A tryptophan in a loop marks this site on the target, a DUF2316 domain-containing protein from an unclassified Enterococcus. The binder is a nanobody, numbered sequentially rather than by an antibody scheme. All structures and binding changes here are computed, and none is confirmed by measurement.

Target sequence: MSLTPQEMQATRTSFQENITLLNQSFEEIAQALNTSAAYVQAVANLDAVHIEDPWILKNYLEGQLQHSGKKPIPFTALKGDFHQYWFLDSQRIESGKLERSN

Starting nanobody: QVQLQESGGGLVQAGGSLRLSCAASGSTISTYFMGWYRQAPGKQRELVAVIYKDRTSYADSVKGRFTISRDNAKNTVYLQMDSLRPEDTAVYYCNADKGLYNYDDYWGQGTQVTVSS

The two are predicted to dock like this:
């Protein structure tokens, strides 16, 4: 169950657009998610160590945008209830933390 | 580069059992989605079972009869097939898929399973 190259590029673009809209630095996002700025950039580029980590970043961005009264830019992949996917660790996603990876 | 070699196929009577093996080389498979697919003549290839870490998923048609497992020390994936039926007759293929965010998968050559009534 792999994303197509087109879906992967659209997802990277959606991350970039939502991060820009949120107007937080990678350092600010990393601090909130308990990781490094380099790892936040890696996750946004779909170079994550854990397949859950793009979901964690997505949930953070959407939550922060909604809290600030901004409408998140939708994702075309990473859709639906992550609890429904048998291969995802929902406890990790619910933790809302990337922790250090590397 | 992952190379996959299936074995264990053959002719078996309905109600019987077979165990397929998929030996991987070139890379460790512990972090891959490892799967078994099958293709009967004139039909599309269909997913049978998949394993990722300690999690598995099965096609409805094989639940309770087939068990996928993995031995990371041997870099090998297995499909235990019990209570075989004639409709299980197909070429069975092993697949290694590096993950959701990588368009990079590998296939074995296939092993024939034939279930006679």
């Amino acid at each position: 169950m792999s994303l197509t190259p087109q879906e992967m590029q659209a997802t990277r673009t959606s991350f970039q657009e939502n991060i820009t809209l949120l107007n937080q630095s990678f350092e600010e996002i990393a601090q909130a998610l308990n990781t490094s700025a380099a790892y936040v950039q890696a996750v946004a580029n779909l170079d994550a160590v854990h397949i859950e980590d793009p979901w964690i970043l997505k949930n953070y961005l959407e939550g922060q945008l909604q809290h600030s009264g901004k409408k998140p830019i939708p994702f075309t992949a990473l859709k639906g209830d992550f609890h429904q996917y048998w291969f995802l660790d929902s406890q990790r996603i619910e933790s809302g933390k990337l922790e250090r990876s590397n | 580069q992952v190379q996959l070699q299936e074995s264990g196929g053959g002719l078996v009577q309905a109600g019987g059992s077979l165990r397929l093996s998929c030996a991987a080389s070139g890379s460790t498979i512990s972090t891959y989605f490892m799967g078994w697919y099958r293709q009967a003549p004139g039909k599309q290839r269909e997913l049978v079972a998949v394993i990722y870490k300690d999690r598995t998923s099965y096609a409805d048609s094989v639940k309770g009869r087939f068990t996928i497992s993995r031995d990371n020390a041997k870099n090998t994936v297995y499909l235990q097939m019990d209570s075989l039926r004639p409709e299980d007759t197909a070429v069975y293929y092993c697949n290694a898929d590096k993950g959701l965010y990588n368009y990079d998968d590998y296939w074995g050559q296939g092993t024939q399973v034939t279930v006679s009534s």

At the start, the binder's F33, V50, Y52, R55 and S57 gather around that tryptophan, W86. The third binding loop, CDR3, lies along the target's N-terminus and sets Y101 against a nonpolar patch. Each mutant is made from and compared with the parent sequence, the best design so far. Swaps are always in the binder.

## I29T and S57H

Problem: True or false: I29T with S57H strengthens predicted binding.

Solution: True, and this mutant becomes the parent sequence. In CDR2, histidine rests against target W86 as serine does, perhaps offering the indole ring a broader face. Position 29 in CDR1 has no lasting target contact either way, but neither swap is tested alone.

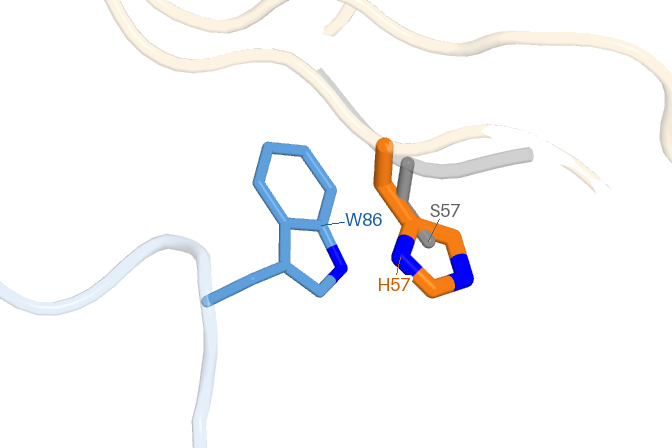
S57H beside target W86, with the old side chain gray, the new one orange and the target blue. Only one of the repeated predictions is pictured each time, with dashes for its possible hydrogen bonds; the text follows the consensus of the predictions, so the two can differ.

## L100P

Problem: What would you expect L100P to do to binding?

Solution: Strengthen it, by prediction, so the swap is kept. Proline preserves this CDR3 position's backbone hydrogen bond with target L3 and adds contact with target I51, while binder Y103 trades target T4 for M8. The ring may both stiffen the loop and cover nonpolar surface.

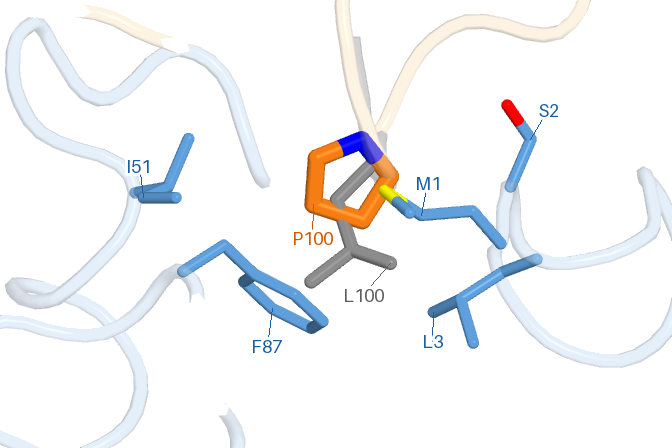
L100P with target M1, S2, L3, I51 and F87.

## R55I

Problem: Where does the R55I mutant stand relative to the parent sequence?

Solution: Behind it in predicted binding, so arginine stays. In CDR2, R55 forms a salt bridge with target E52, hydrogen-bonds to the backbone of target F87 and lies against W86, F87 and D89. Isoleucine retains only the W86 contact, and binder Y103 loses target M8. This acidic edge seems to suit a long, positive side chain.

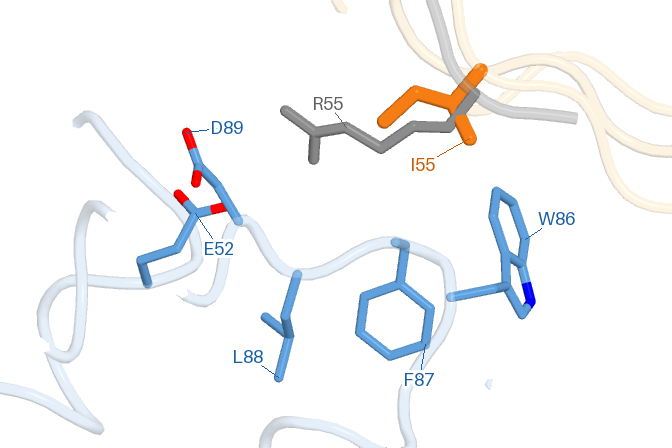
R55I with target E52, W86, F87 and D89.

## K98G

Problem: True or false: K98G improves modelled binding.

Solution: True, and the swap is carried forward. Neither residue at this CDR3 position touches the target steadily, and binder D97, G99 and N102 lose their hydrogen bonds to target S2. The contacts do not explain the gain, though glycine might ease strain in the loop.

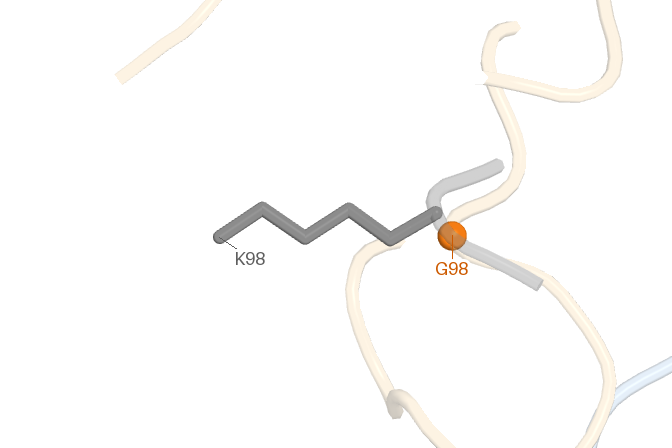
K98G, with no target residue near enough to draw.

## R55M, N102L and Y103F

Problem: What should R55M, N102L and Y103F together do to binding, if anything?

Solution: They are predicted to weaken it greatly and are dropped. Methionine still meets target W86 and F87 but lacks arginine's salt bridge and hydrogen bond. In CDR3, F103 only grazes target P5 and M8, while D97, G99 and L102 hydrogen-bond to target S2. Losing arginine probably contributes, as in R55I, but its share is unknown.

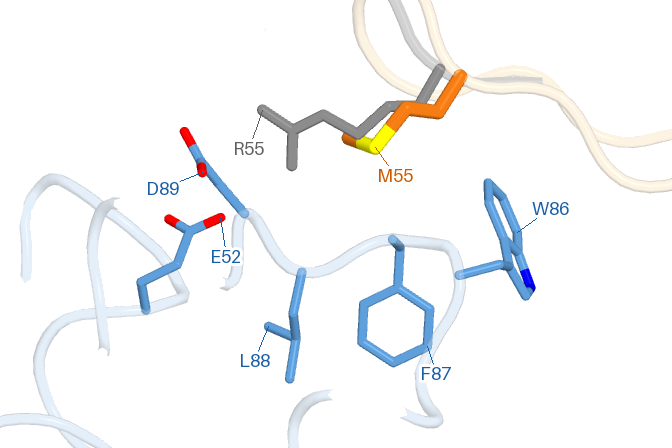
R55M with target E52, W86, F87 and D89.

## T56D, P100T and Y101E

Problem: How does a mutant with T56D, P100T and Y101E compare with the parent sequence?

Solution: It falls far behind in predicted binding and is set aside. It has no reliably modelled placement, so its contacts are unknown. In the parent sequence, T56 in CDR2 just brushes target W86, P100 meets target L3 and I51, and Y101 nestles among target L3, L46, I51, P54 and L78. A charged glutamate plausibly suits that greasy patch poorly, though the other swaps may also matter.

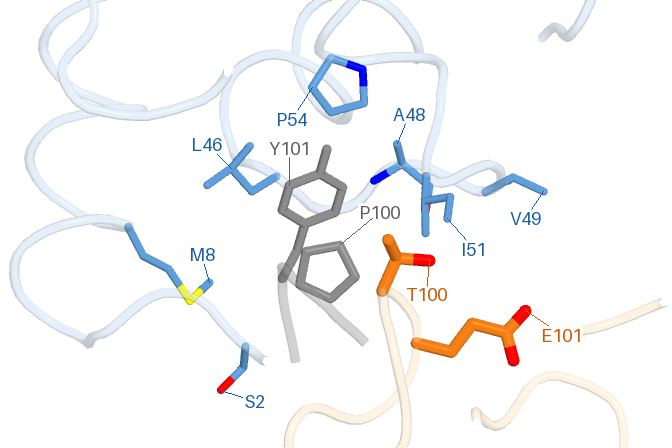
P100T and Y101E laid onto the parent sequence's pose, near target M8, L46, I51 and P54.

## D105N

Problem: True or false: D105N strengthens binding.

Solution: False; predicted binding is essentially unchanged, and the parent sequence stands. The swap removes a negative charge in CDR3, at a position where neither side chain keeps contact with the target.

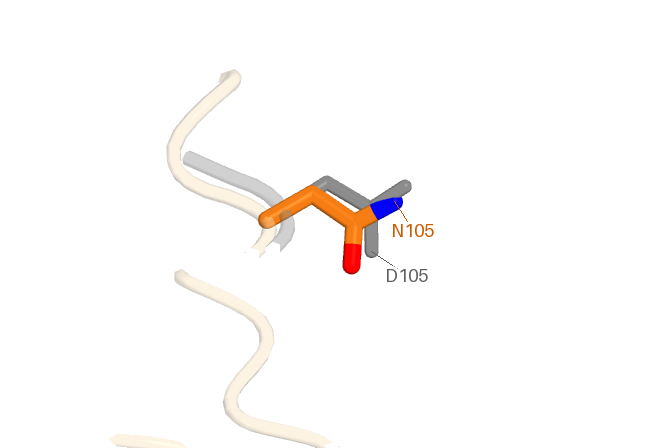
D105N, with no target residue within drawing range.

## T31N

Problem: What effect would you expect from T31N?

Solution: Probably none: computed binding is about the same, and the swap is not kept. One small polar residue replaces another in CDR1, and neither engages the target steadily.

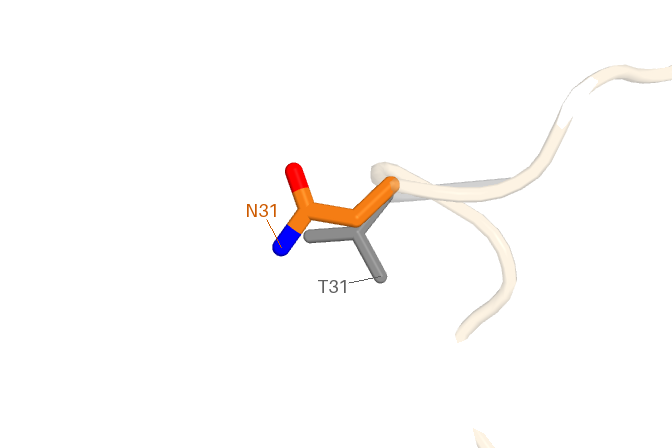
T31N, with no target residue close enough to show.

## P100S and Y101H

Problem: Where does P100S with Y101H stand against the parent sequence?

Solution: Far behind in modelled binding, so both are discarded. Serine loses the backbone bond to target L3 and merely skims M8. Histidine holds none of tyrosine's contacts, although binder D97 regains its bond to target S2. A looser loop and a smaller, more polar ring could both be responsible.

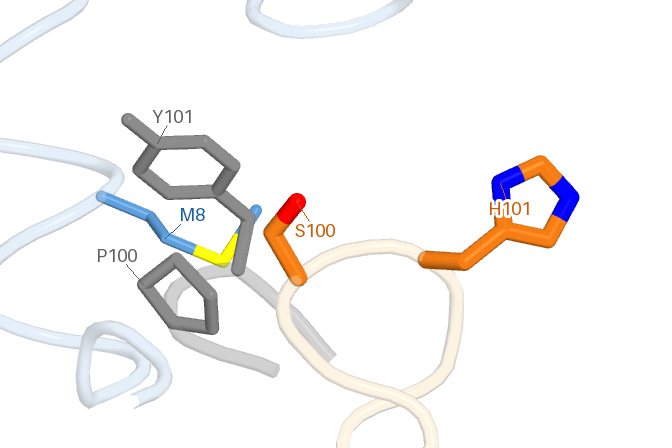
P100S and Y101H near target M8, with the old binder laid onto the new pose.

## Y52R and R55E

Problem: True or false: Y52R with R55E tightens binding.

Solution: False; predicted binding is much weaker, and the parent sequence stays. No trustworthy arrangement of the complex emerges. These CDR2 swaps remove a ring that lies on target I51 and W86 and reverse the charge facing target E52. Lost packing and repulsion are both plausible causes.

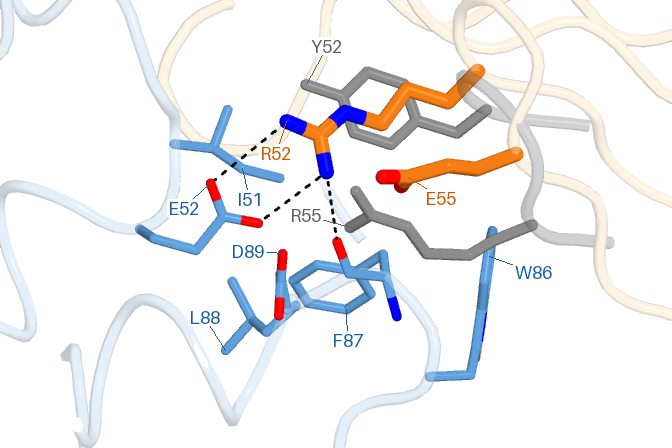
Y52R and R55E with target I51, E52, W86, F87 and D89.

## Y101G

Problem: What is Y101G likely to do to binding?

Solution: Weaken it sharply, by prediction, so tyrosine remains. The mutant cannot be placed on the target with confidence. Y101 covers the nonpolar patch and hydrogen-bonds to the backbone of target I51, whereas glycine has no side chain to offer. This lone swap points to the tyrosine as an anchor.

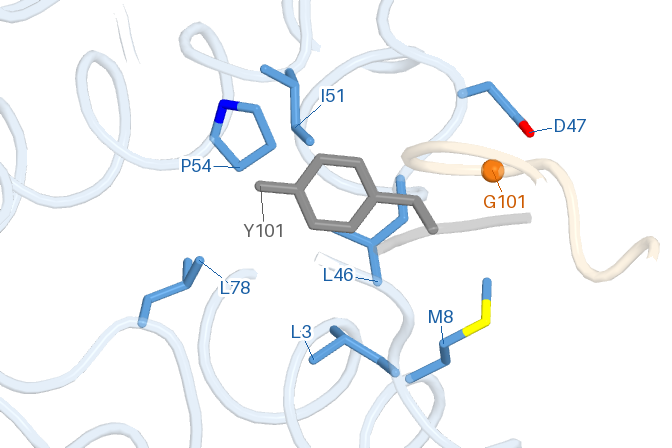
Y101G with target L3, L46, I51, P54 and L78.

## F33I

Problem: Is the F33I mutant ahead of, behind or level with the parent sequence?

Solution: Far behind in computed binding, and it is dropped. In CDR1, F33 touches target M1, I51, W86 and F87. Isoleucine reaches only M1 and W86, although binder Y52 picks up F87. Being nonpolar is apparently not enough, and the broad ring may be needed to span these residues.

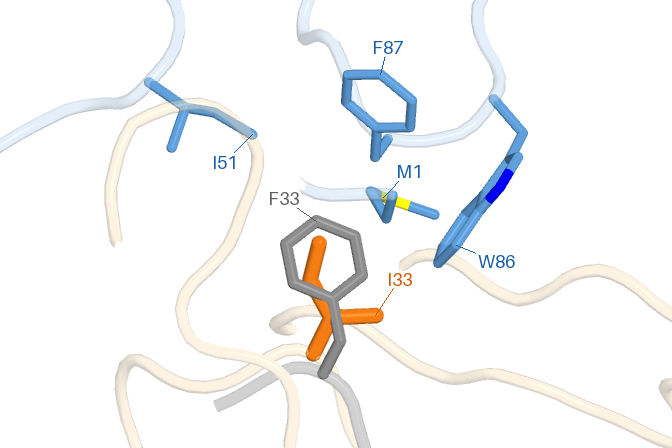
F33I with target M1, I51, W86 and F87.

## G99R

Problem: True or false: G99R strengthens binding.

Solution: False; modelled binding gets far weaker, so glycine stays. Arginine leans on target S2, which glycine hardly reaches, but binder Y101 loses target L3 and L78. Added bulk in this part of CDR3 may pull the tyrosine partly off its patch.

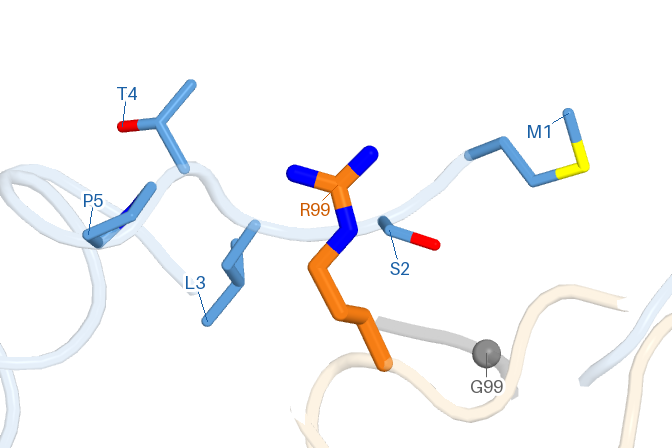
G99R beside target M1 through P5.

## Y103P, D104A and D105N

Problem: What would you expect from Y103P, D104A and D105N together?

Solution: Stronger predicted binding, and all three CDR3 swaps join the parent sequence. P103 gives up tyrosine's contacts with target P5 and M8 and only grazes S2, while the backbone of binder P100 gains a hydrogen bond to S2. Positions 104 and 105 still make no steady contact. A reshaped loop or less negative charge might help, but no single swap can be credited, and D105N alone changes little.

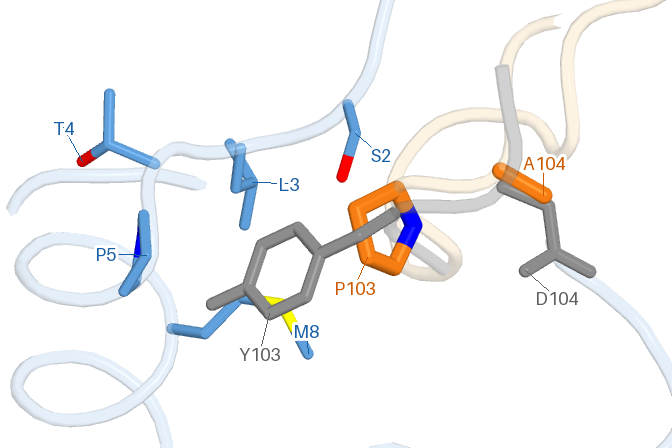
Y103P and D104A with target S2, L3, T4, P5 and M8.

## P100G

Problem: Where does P100G place relative to the parent sequence?

Solution: Far behind in predicted binding, so proline is retained. Glycine makes backbone hydrogen bonds with target M1 and L3, and binder D97 bonds to target S2. Proline's own bond to S2 and its contact with target I51 are gone, however. As with L100P, the ring's packing and rigidity appear to matter.

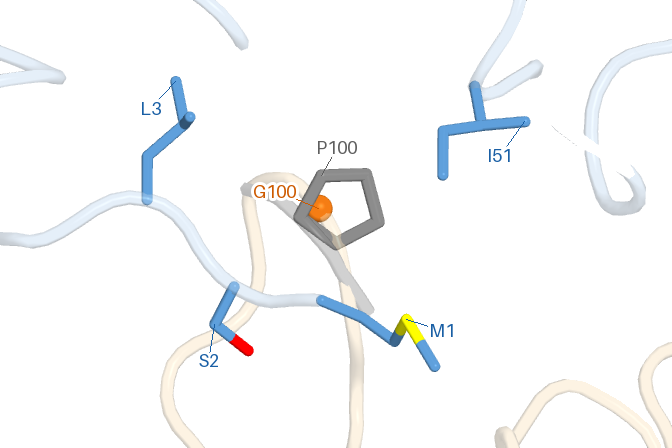
P100G with target M1, S2, L3 and I51.

## V50T, I51L and Y101G

Problem: True or false: combining V50T, I51L and Y101G improves binding.

Solution: False; computed binding is far weaker, and the swaps are rejected. The mutant has no dependable modelled position. In the parent sequence's CDR2, V50 rests on target W86, which the binder's own I51 scarcely reaches. Y101G alone causes a similar predicted loss, so little can be learned about the other two.

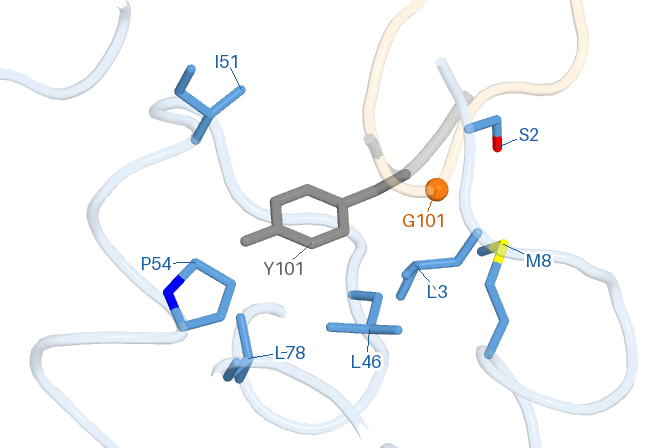
Y101G laid onto the parent sequence's pose, with target L3, L46, I51, P54 and L78.

## What the target wants

The best design carries I29T, S57H, K98G, L100P, Y103P, D104A and D105N. It is predicted to bind far better than the start, with a confidently modelled interface.

Final nanobody: QVQLQESGGGLVQAGGSLRLSCAASGSTTSTYFMGWYRQAPGKQRELVAVIYKDRTHYADSVKGRFTISRDNAKNTVYLQMDSLRPEDTAVYYCNADGGPYNPANYWGQGTQVTVSS

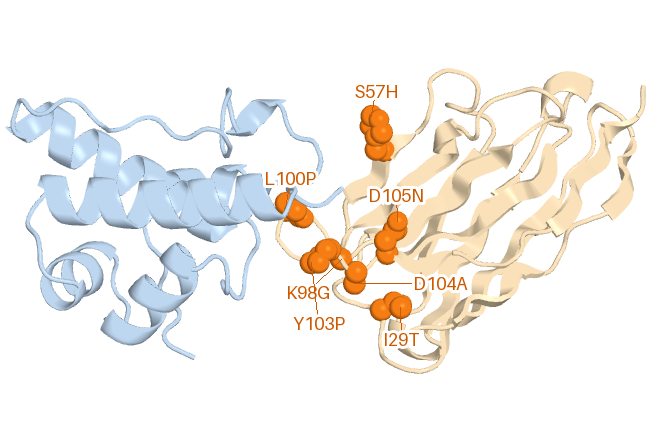
The final complex, with the target pale blue, the binder pale orange and side chains that differ from the start as orange spheres.

The predictions favor a binder that holds two neighboring surfaces. Around target W86 and F87, they favor an aromatic F33 and a long, positive R55 that pairs with target E52. Binder V50, Y52 and H57 add nonpolar and ring contacts with the tryptophan, though none is tested alone. On the patch formed by target L3, L46, I51, P54 and L78, they favor the large, hydrogen-bonding ring of Y101, preceded by a rigid P100 and glycines at 98 and 99.

They disfavor removing the rings at binder positions 33, 100 and 101, losing the arginine at 55, or putting a bulky arginine at 99. Extra hydrogen bonds to target S2 are a poor guide, since they accompany both gains and losses in predicted binding.